Student: The target is a high-potential iron-sulfur protein from Alteromonadaceae: MSHADRRKFLKMSGGALIGLTFSGVALRANAQEKVSPSDADAKALEYAEKSPVEGSTCSNCMYIDGAEGDAYRPCKAFAGRLVNSNGYCKIWVKLPG

The starting antibody Fv is: VH: QVQLQQSGPELVRPGASVKMSCKASGYDFTYFYMHWVKQRPGQALEWIGMIYPLTGDTTLNQKFRGKATLNVDKSSNTAYMQLSSLTSEDSAVYYCARLLPPLHYWGQGTTLTVSS VL: DIQMTQSPASLSASVGETVTITCRASENKRILLTWYQQKQGKSPQLLVYNANNLAEGVPSRFSGSGSGTQFSLKINSLQPEDFGGYFCQHDDYEYITFGGGTKLEVK

Predicted structure:
């Protein structure tokens, strides 16, 4: 099972009340928010929504989670909040493949 | 400028509980996991668990389920760990830490001594 | 749970020597490996993150390498301040495990 479909369930152990199912309902906005480049952690890691580095994006980074092909995916460096798959940050590490 | 200031040493009896604190400054406390780590004298580090201050979500090492409870107070930028049902095996230095490289930072440690 | 086997547990060396410390993971997963130095009575200090990136301020005589299940920390031309404890850390994004440590002592 992809980590993206279950990411909300793994993070629910004391946070905000969310009516979750194991099906991974796509409309559960409060469970996973998009990373804003102005967020403190995003600024510290120099997150960009469009990668300035050819061939290096969040989609092929060791920190990426969630389903391949999704436009926004959870990133472990940002506590499971959603990054743009075409984005980049300064701790990017190539995902073996 | 980043600081994780931990509460002072504790001397407690077996069977008691203790609550120790970790006050963060110099960064936005809510956006970074706070980790807790145990180190007995001369021993390796043991990861206890982590808490995400923005949501309160916790993940614990299974070894510490029922032993450790993690909480935060966002208004004071302070993380807390409570240890219950103390035994001599709980005597250790306990660290809080931000463990997101290269942004990692460790507190100075809180020494807990459990003595009859 | 992934176990991290660190070796050697103890190592004696002279100033100017080159040493290597290793960590092996029990499973081949995505491993973001970290190396720390820890002086007696002090908090750990970051040396290397993501297997091979030197932390800011760490001398270039330190280097990390490895992938998969096998990782190494190499210290070229030991200096007096390099003696102390060394630990690896595995992070699989949900769980953290530390290696057993290496005590690096002056011969």
């Amino acid at each position: 099972m992809s980590h993206a479909d279950r990411r909300k369930f793994l993070k629910m152990s004391g946070g905000a009340l969310i009516g979750l199912t194991f099906s991974g309902v796509a409309l559960r906005a409060n469970a996973q928010e998009k990373v804003s480049p102005s967020d403190a952690d995003a600024k510290a890691l120099e997150y960009a929504e469009k990668s300035p580095v050819e061939g290096s994006t969040c989609s092929n980074c060791m920190y990426i989670d969630g389903a391949e092909g999704d436009a926004y995916r959870p990133c472990k460096a940002f506590a499971g909040r959603l990054v743009n798959s075409n984005g980049y940050c300064k701790i990017w590490v190539k995902l073996p493949g | 400028q980043v600081q994780l200031q931990q509460s002072g040493p504790e001397l407690v009896r077996p069977g008691a509980s203790v609550k120790m604190s970790c006050k963060a400054s110099g960064y936005d406390f809510t956006y970074f996991y706070m980790h807790w780590v145990k180190q007995r004298p001369g021993q390796a580090l043991e990861w206890i668990g982590m808490i995400y201050p923005l949501t309160g979500d916790t993940t614990l090492n299974q070894k510490f389920r029922g032993k450790a409870t993690l909480n935060v107070d966002k208004s004071s930028n302070t993380a807390y760990m409570q240890l219950s049902s103390l035994t001599s095996e709980d005597s250790a230095v306990y660290y809080c830490a931000r463990l997101l490289p290269p942004l990692h930072y460790w507190g100075q440690g809180t020494t807990l001594t459990v003595s009859s | 749970d992934i176990q991290m086997t660190q070796s050697p547990a103890s190592l004696s060396a002279s100033v100017g020597e080159t040493v290597t410390i290793t960590c092996r993971a029990s499973e081949n997963k995505r491993i973001l490996l970290t190396w720390y130095q820890q002086k007696q009575g002090k908090s750990p200090q970051l040396l290397v993150y993501n297997a091979n990136n030197l932390a800011e301020g760490v001398p270039s005589r330190f280097s990390g390498s490895g992938s998969g299940t096998q990782f190494s920390l190499k210290i070229n031309s030991l200096q007096p301040e390099d003696f102390g404890g060394y630990f690896c850390q595995h992070d699989d994004y949900e769980y953290i495990t530390f290696g057993g440590g290496t005590k690096l002592e002056v011969k």

Tutor: Every structure and binding outcome here is a prediction from modeling, not a measurement.

Student: Numbering each chain sequentially, the first step is heavy D57E + light Y93G + light E94D. Heavy Asp57 grazes target Met12. Light Tyr93 lies against target Met62, Tyr63 and Lys76, and light Glu94 bonds to target His3 and Lys76. Would this variant improve on the incumbent, our best design so far?

Tutor: No, a predicted setback. Light Asp94 keeps a salt bridge to Lys76, but light Gly93 only brushes that lysine. Losing the ring probably costs packing, though the edits aren't separated.

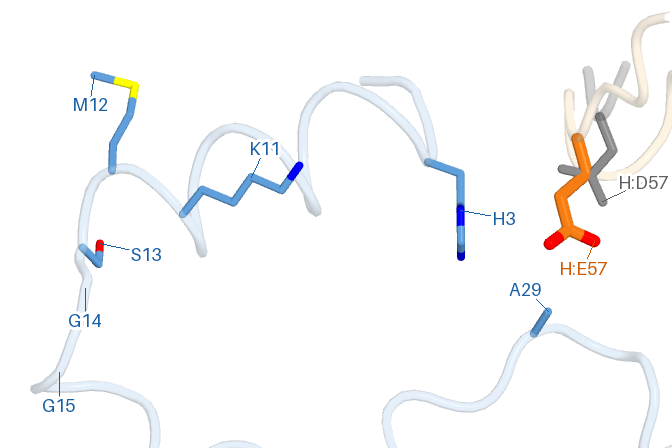
Heavy D57E near target Met12 and Ala29, with the old side chain gray, the new one orange and target residues blue. Here and below, any dashes link polar atoms that lie close in one sampled model; the text counts only contacts that most of the models share.

Student: Heavy Phe32, in CDR-H1, rests against target Asp41. Is heavy F32N better, worse or the same?

Tutor: Far worse, by prediction. Asparagine hardly reaches Asp41, and neighboring heavy Tyr31 loses target Asp39, Ala40 and Asp41. The phenyl ring may hold this loop in position.

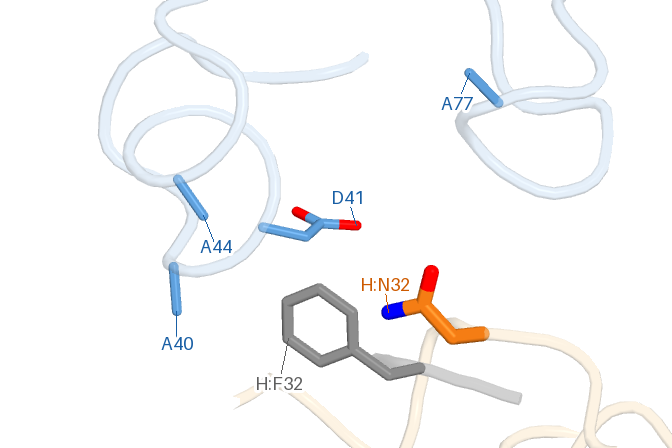
Heavy F32N with target Ala40, Asp41, Ala44 and Ala77.

Student: Heavy Leu100 touches target Ala77, light Leu32 covers target Met62 and Tyr63, and light Asp92 skims target Lys76. Would heavy L100I + light L32K + light D92W be worth keeping?

Tutor: No, predicted binding declines sharply. The variant has no reliable pose, so its contacts can't be read. A charge against Met62 and Tyr63 is one possible cause.

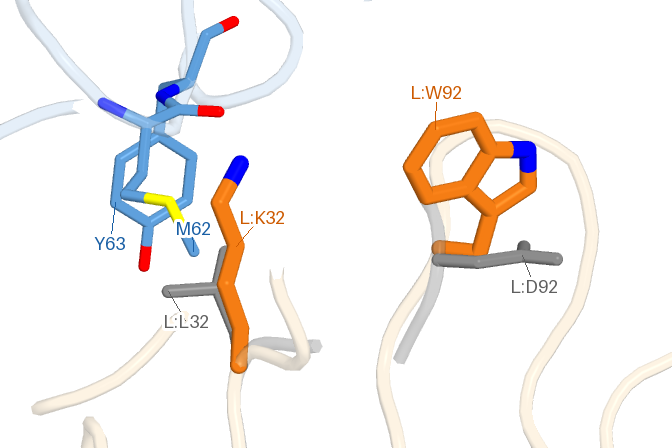
Light L32K + light D92W, laid onto the earlier pose, with target Met62 and Tyr63.

Student: Heavy Tyr31 spans target Asp39, Ala40, Asp41 and Arg81. Heavy Y31W + light L32V + light D92E changes it and those same two light residues. Good idea or bad?

Tutor: Bad idea; expected binding drops. All three keep their partners, but the pose moves, and light Tyr93 loses target Tyr63 and its hydrogen bond to the target Met62 backbone. Similar side chains can apparently still disturb their neighbors.

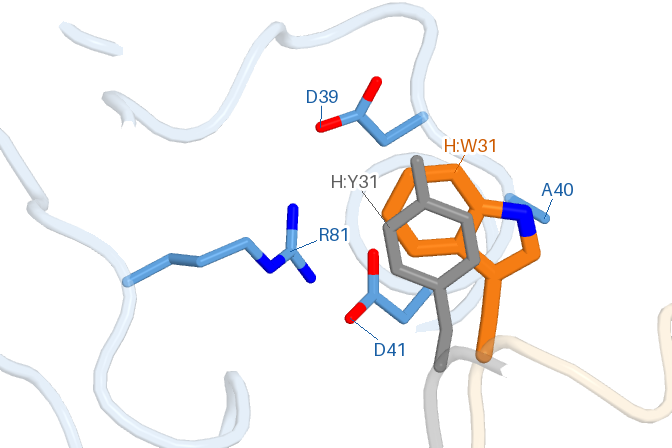
Heavy Y31W with target Asp39, Ala40, Asp41 and Arg81.

Student: Heavy Thr55 has no stable contact, while heavy Phe32 meets target Asp41 and light Asp92 skims target Lys76. With heavy F32I + heavy T55G + light D92F, would binding suffer?

Tutor: Yes, badly, in the model. Heavy Ile32 still reaches Asp41, but heavy Asp28 loses target Ala40 and heavy Tyr31 loses target Asp39. Greasiness alone may not support this loop, although the other edits could contribute.

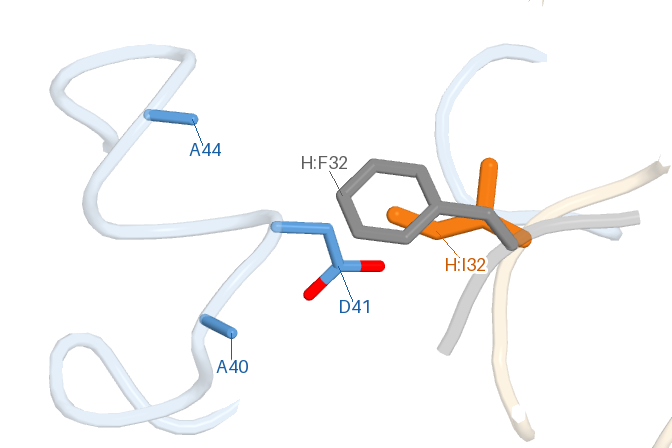
Heavy F32I with target Ala40, Asp41 and Ala44.

Student: Heavy Leu54, in CDR-H2, makes no lasting contact. Would swapping in heavy L54R improve our hit?

Tutor: Yes, a predicted improvement, and it becomes the incumbent. Arginine forms a salt bridge with target Glu33, which seemingly outweighs the like charge of nearby target Arg81. The pose adjusts, bringing light Asn50 against target Tyr63 and changing some other contacts.

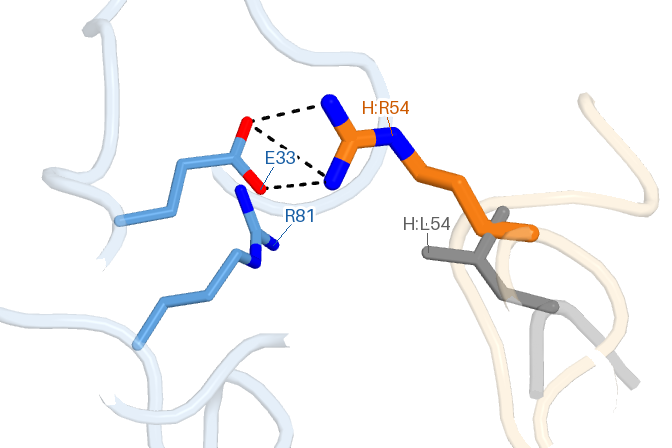
Heavy L54R with target Glu33 and Arg81.

Student: Heavy Asp57 now meets target Ala29, heavy Thr59 has no steady partner, and heavy Leu100 touches target Ala77. How does heavy D57E + heavy T59V + heavy L100V compare?

Tutor: About the same in predicted binding, so the incumbent stays. Heavy Glu57 and Val100 make only glancing contacts, and heavy Tyr52 loses its hydrogen bond to target Arg81. The contacts don't explain why this costs so little.

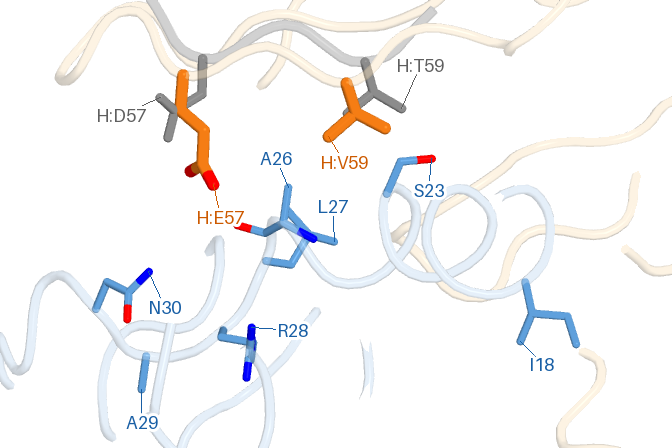
Heavy D57E + heavy T59V near target Leu27, Arg28 and Ala29.

Student: Heavy Asp28 touches target Ala40, heavy Tyr31 now hydrogen-bonds to target Asp39, and light Leu32 covers target Met62 and Tyr63. Is heavy D28N + heavy Y31W + light L32N worth adopting?

Tutor: No, computed binding declines. Tryptophan keeps the packing but loses the Asp39 bond, while light Asn32 trades nonpolar contact for a hydrogen bond to Tyr63. Heavy Tyr52 also loses its bond to target Arg81. Any of these could matter.

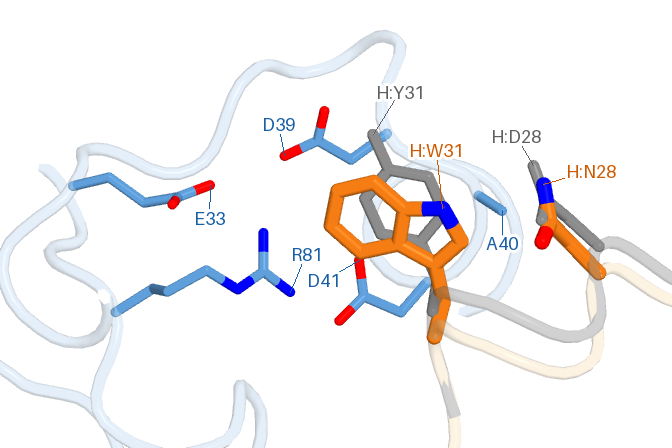
Heavy Y31W + heavy D28N with target Asp39, Ala40, Asp41 and Arg81.

Student: Heavy Tyr33 hydrogen-bonds to target Arg28 and touches target Ala79, light Ile31 brushes target Met62, and heavy Asp28 meets target Ala40. Heavy D28W + heavy Y33W + light I31F: good idea or bad?

Tutor: Bad; predicted affinity falls steeply. Heavy Trp33 loses Arg28, light Phe31 finds no stable partner, and the hydrogen bonds from heavy Tyr31 and Tyr52 disappear. The added bulk probably displaces the binder.

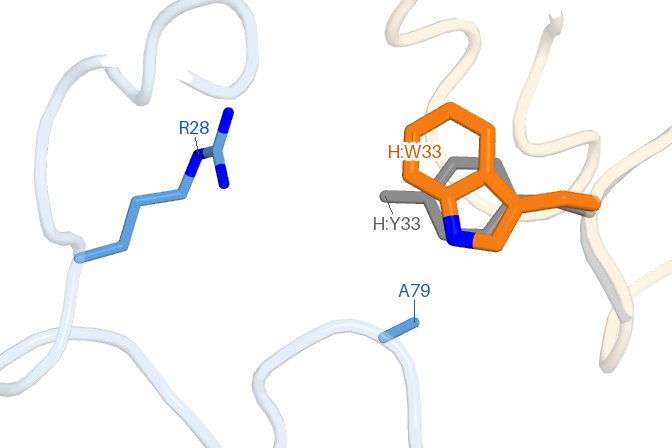
Heavy Y33W with target Arg28 and Ala79.

Student: Would binding suffer with light L32M alone, replacing the leucine against target Met62 and Tyr63?

Tutor: Yes, it is expected to. Methionine keeps Tyr63 but loses Met62, and light Asn50 slips off Tyr63. Leucine's particular length and branching seem to suit this patch.

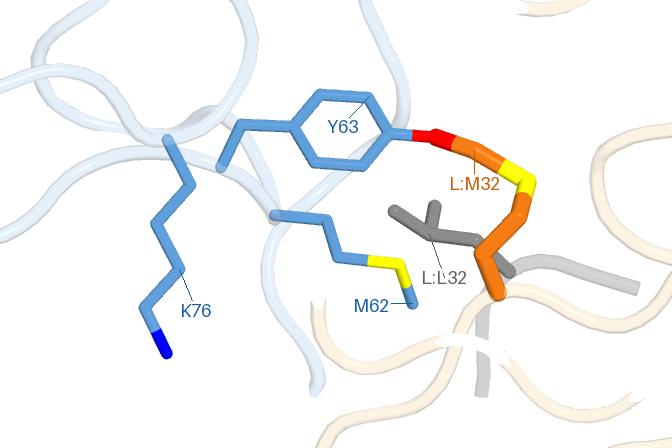
Light L32M with target Met62, Tyr63 and Lys76.

Student: Would heavy F32H, changing the ring against target Asp41, improve on the incumbent?

Tutor: No, a large predicted setback. Histidine still touches Asp41, but the pose moves and heavy Tyr31 loses target Ala40. A smaller, polar ring apparently can't give phenylalanine's support.

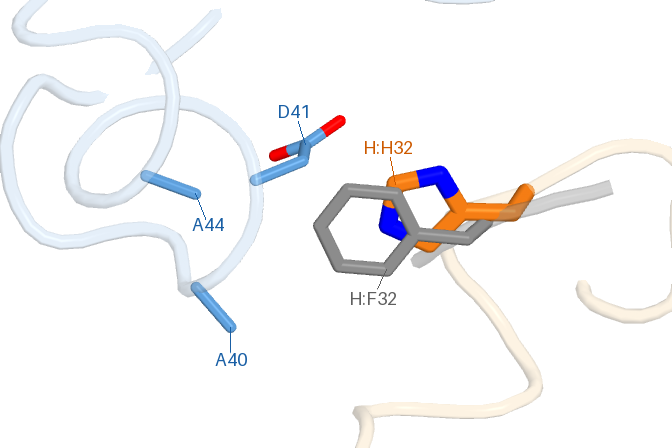
Heavy F32H with target Ala40, Asp41 and Ala44.

Student: Light Tyr93 now touches target Lys76 and makes a backbone hydrogen bond with target Arg28. Light Asn53 grazes target Val93, and heavy Phe32 meets target Asp41. Is heavy F32V + light N53F + light Y93T better, worse or the same?

Tutor: Much worse, as modeled. Light Thr93 hydrogen-bonds to Lys76 and reaches target Tyr63, but heavy Val32 leaves Asp41, and heavy Asp28 and Tyr31 lose contacts. That echoes the other Phe32 replacements, without proving it the cause.

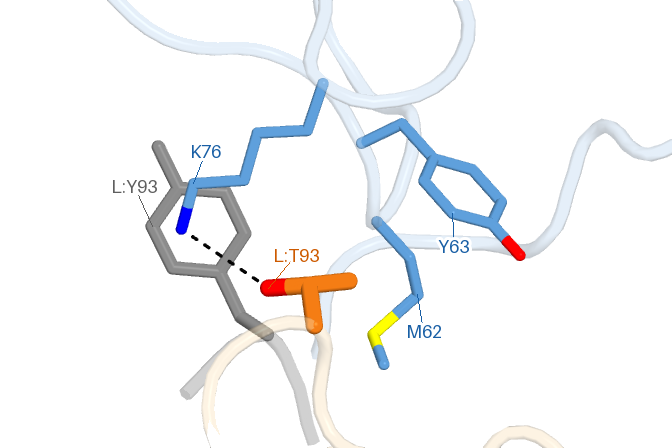
Light Y93T with target Met62, Tyr63 and Lys76, the old binder laid onto the new pose.

Student: Heavy Tyr52 lies against target Asn30 and Ala79 and hydrogen-bonds to target Arg81. Heavy Thr58 skims target Leu17, and light Tyr93 touches target Lys76. Would heavy Y52K + heavy T58S + light Y93E be worth keeping?

Tutor: No, predicted binding declines greatly. Heavy Lys52 holds no stable contact, perhaps repelled by Arg81, and heavy Tyr31 loses target Asp39. Light Glu93 touches Lys76 without forming a salt bridge.

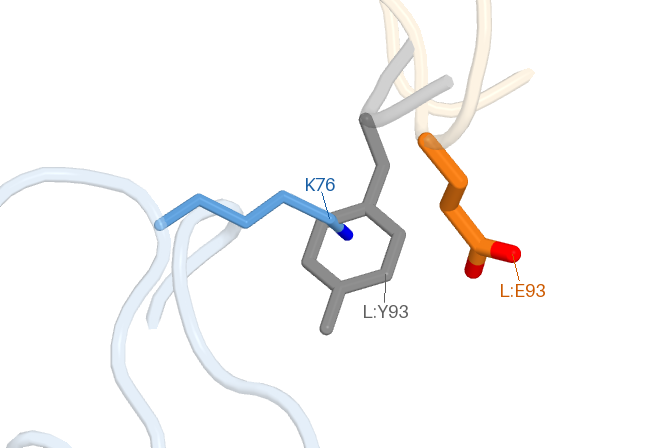
Light Y93E with target Lys76, the old binder laid onto the new pose.

Student: Light Glu94 currently forms a salt bridge with target Arg28. Light E94L: good idea or bad?

Tutor: Neither, really. Computed binding holds steady, and the incumbent stays. Leucine only grazes Arg28, so that bridge probably contributes little, as is common for charge pairs exposed to water.

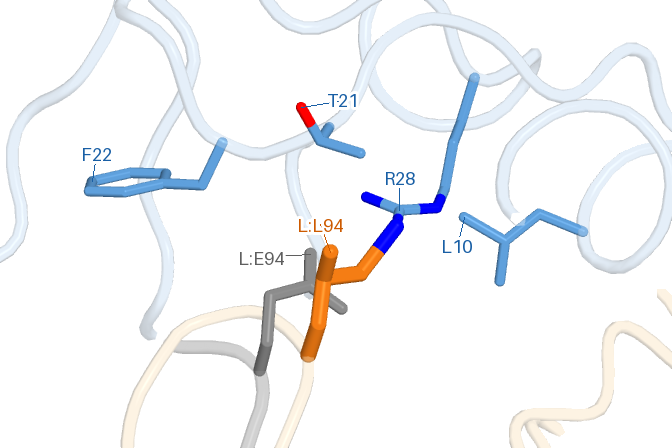
Light E94L with target Leu10, Thr21, Phe22 and Arg28.

Student: Heavy Tyr52 bonds to target Arg81, heavy Arg54 to target Glu33, and light Glu94 to target Arg28. Would binding suffer with heavy Y52N + heavy R54G + light E94D?

Tutor: Yes, severely, by prediction. All three bonds go, and heavy Tyr31 loses contacts too. Heavy Asn52 finds the target Ala79 backbone, but that evidently can't compensate. The two CDR-H2 edits are the likelier causes.

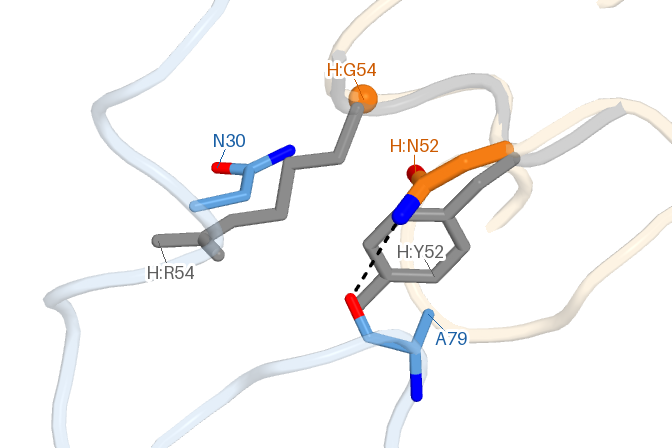
Heavy Y52N + heavy R54G with target Asn30 and Ala79, the old binder laid onto the new pose.

Student: Heavy Thr55 brushes target Ala29 and Asn30. Light Asp92 makes a backbone hydrogen bond with target Lys76, which light Tyr93 also touches. Would heavy T55N + light D92N + light Y93L improve our hit?

Tutor: Yes, a predicted improvement, so it takes over. Neither asparagine has a stable contact, but light Leu93 nestles against target Tyr63 and Lys76, with a backbone hydrogen bond to the lysine. Heavy Pro102 gains target Lys90, while a few contacts elsewhere lapse. Leucine's fit is a plausible reason, though no variant isolates it.

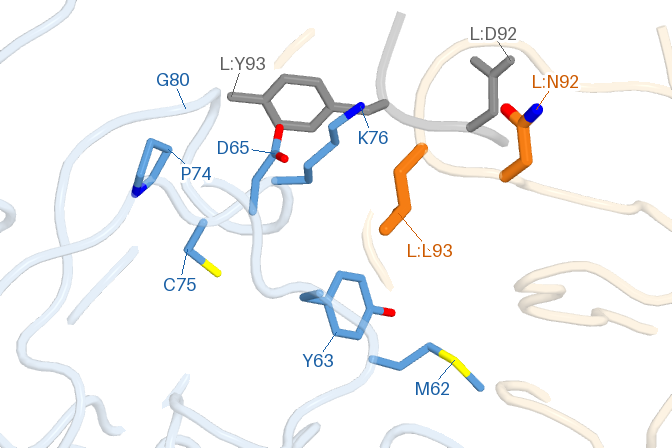
Light Y93L + light D92N near target Met62, Tyr63 and Lys76.

Student: Which design is best overall?

Tutor: That last one, carrying heavy L54R + heavy T55N + light D92N + light Y93L. It is predicted to bind better than the start, with a confidently modeled interface: VH: QVQLQQSGPELVRPGASVKMSCKASGYDFTYFYMHWVKQRPGQALEWIGMIYPRNGDTTLNQKFRGKATLNVDKSSNTAYMQLSSLTSEDSAVYYCARLLPPLHYWGQGTTLTVSS VL: DIQMTQSPASLSASVGETVTITCRASENKRILLTWYQQKQGKSPQLLVYNANNLAEGVPSRFSGSGSGTQFSLKINSLQPEDFGGYFCQHDNLEYITFGGGTKLEVK

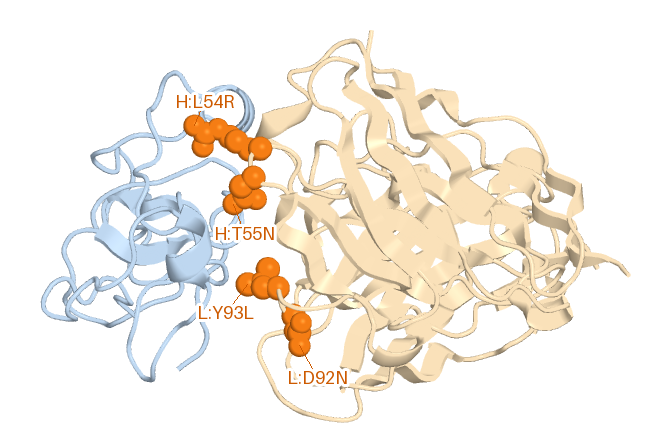
The final complex, target pale blue and binder pale orange, with side chains that differ from the start as orange spheres.

Student: So what does this target want from a binder?

Tutor: On the heavy chain, the predictions favor Tyr31 across target Asp39 to Asp41 with Phe32 beside it, Tyr33 and Tyr52 against target Ala79, and Arg54 paired with target Glu33. The support is clearest for Phe32 and Arg54, each examined alone.

On the light chain, they favor Leu32 over target Met62 and Tyr63 and, more tentatively, Leu93 against target Tyr63 and Lys76. Arg30 bonds to the target backbone at Met62 and Ile64 but is never varied, while Glu94's charge looks dispensable.

They disfavor smaller or polar replacements for heavy Phe32 and even a mild change at light Leu32. Variants that remove heavy Tyr52 or put tryptophans into CDR-H1 also lose predicted binding, though always alongside other edits.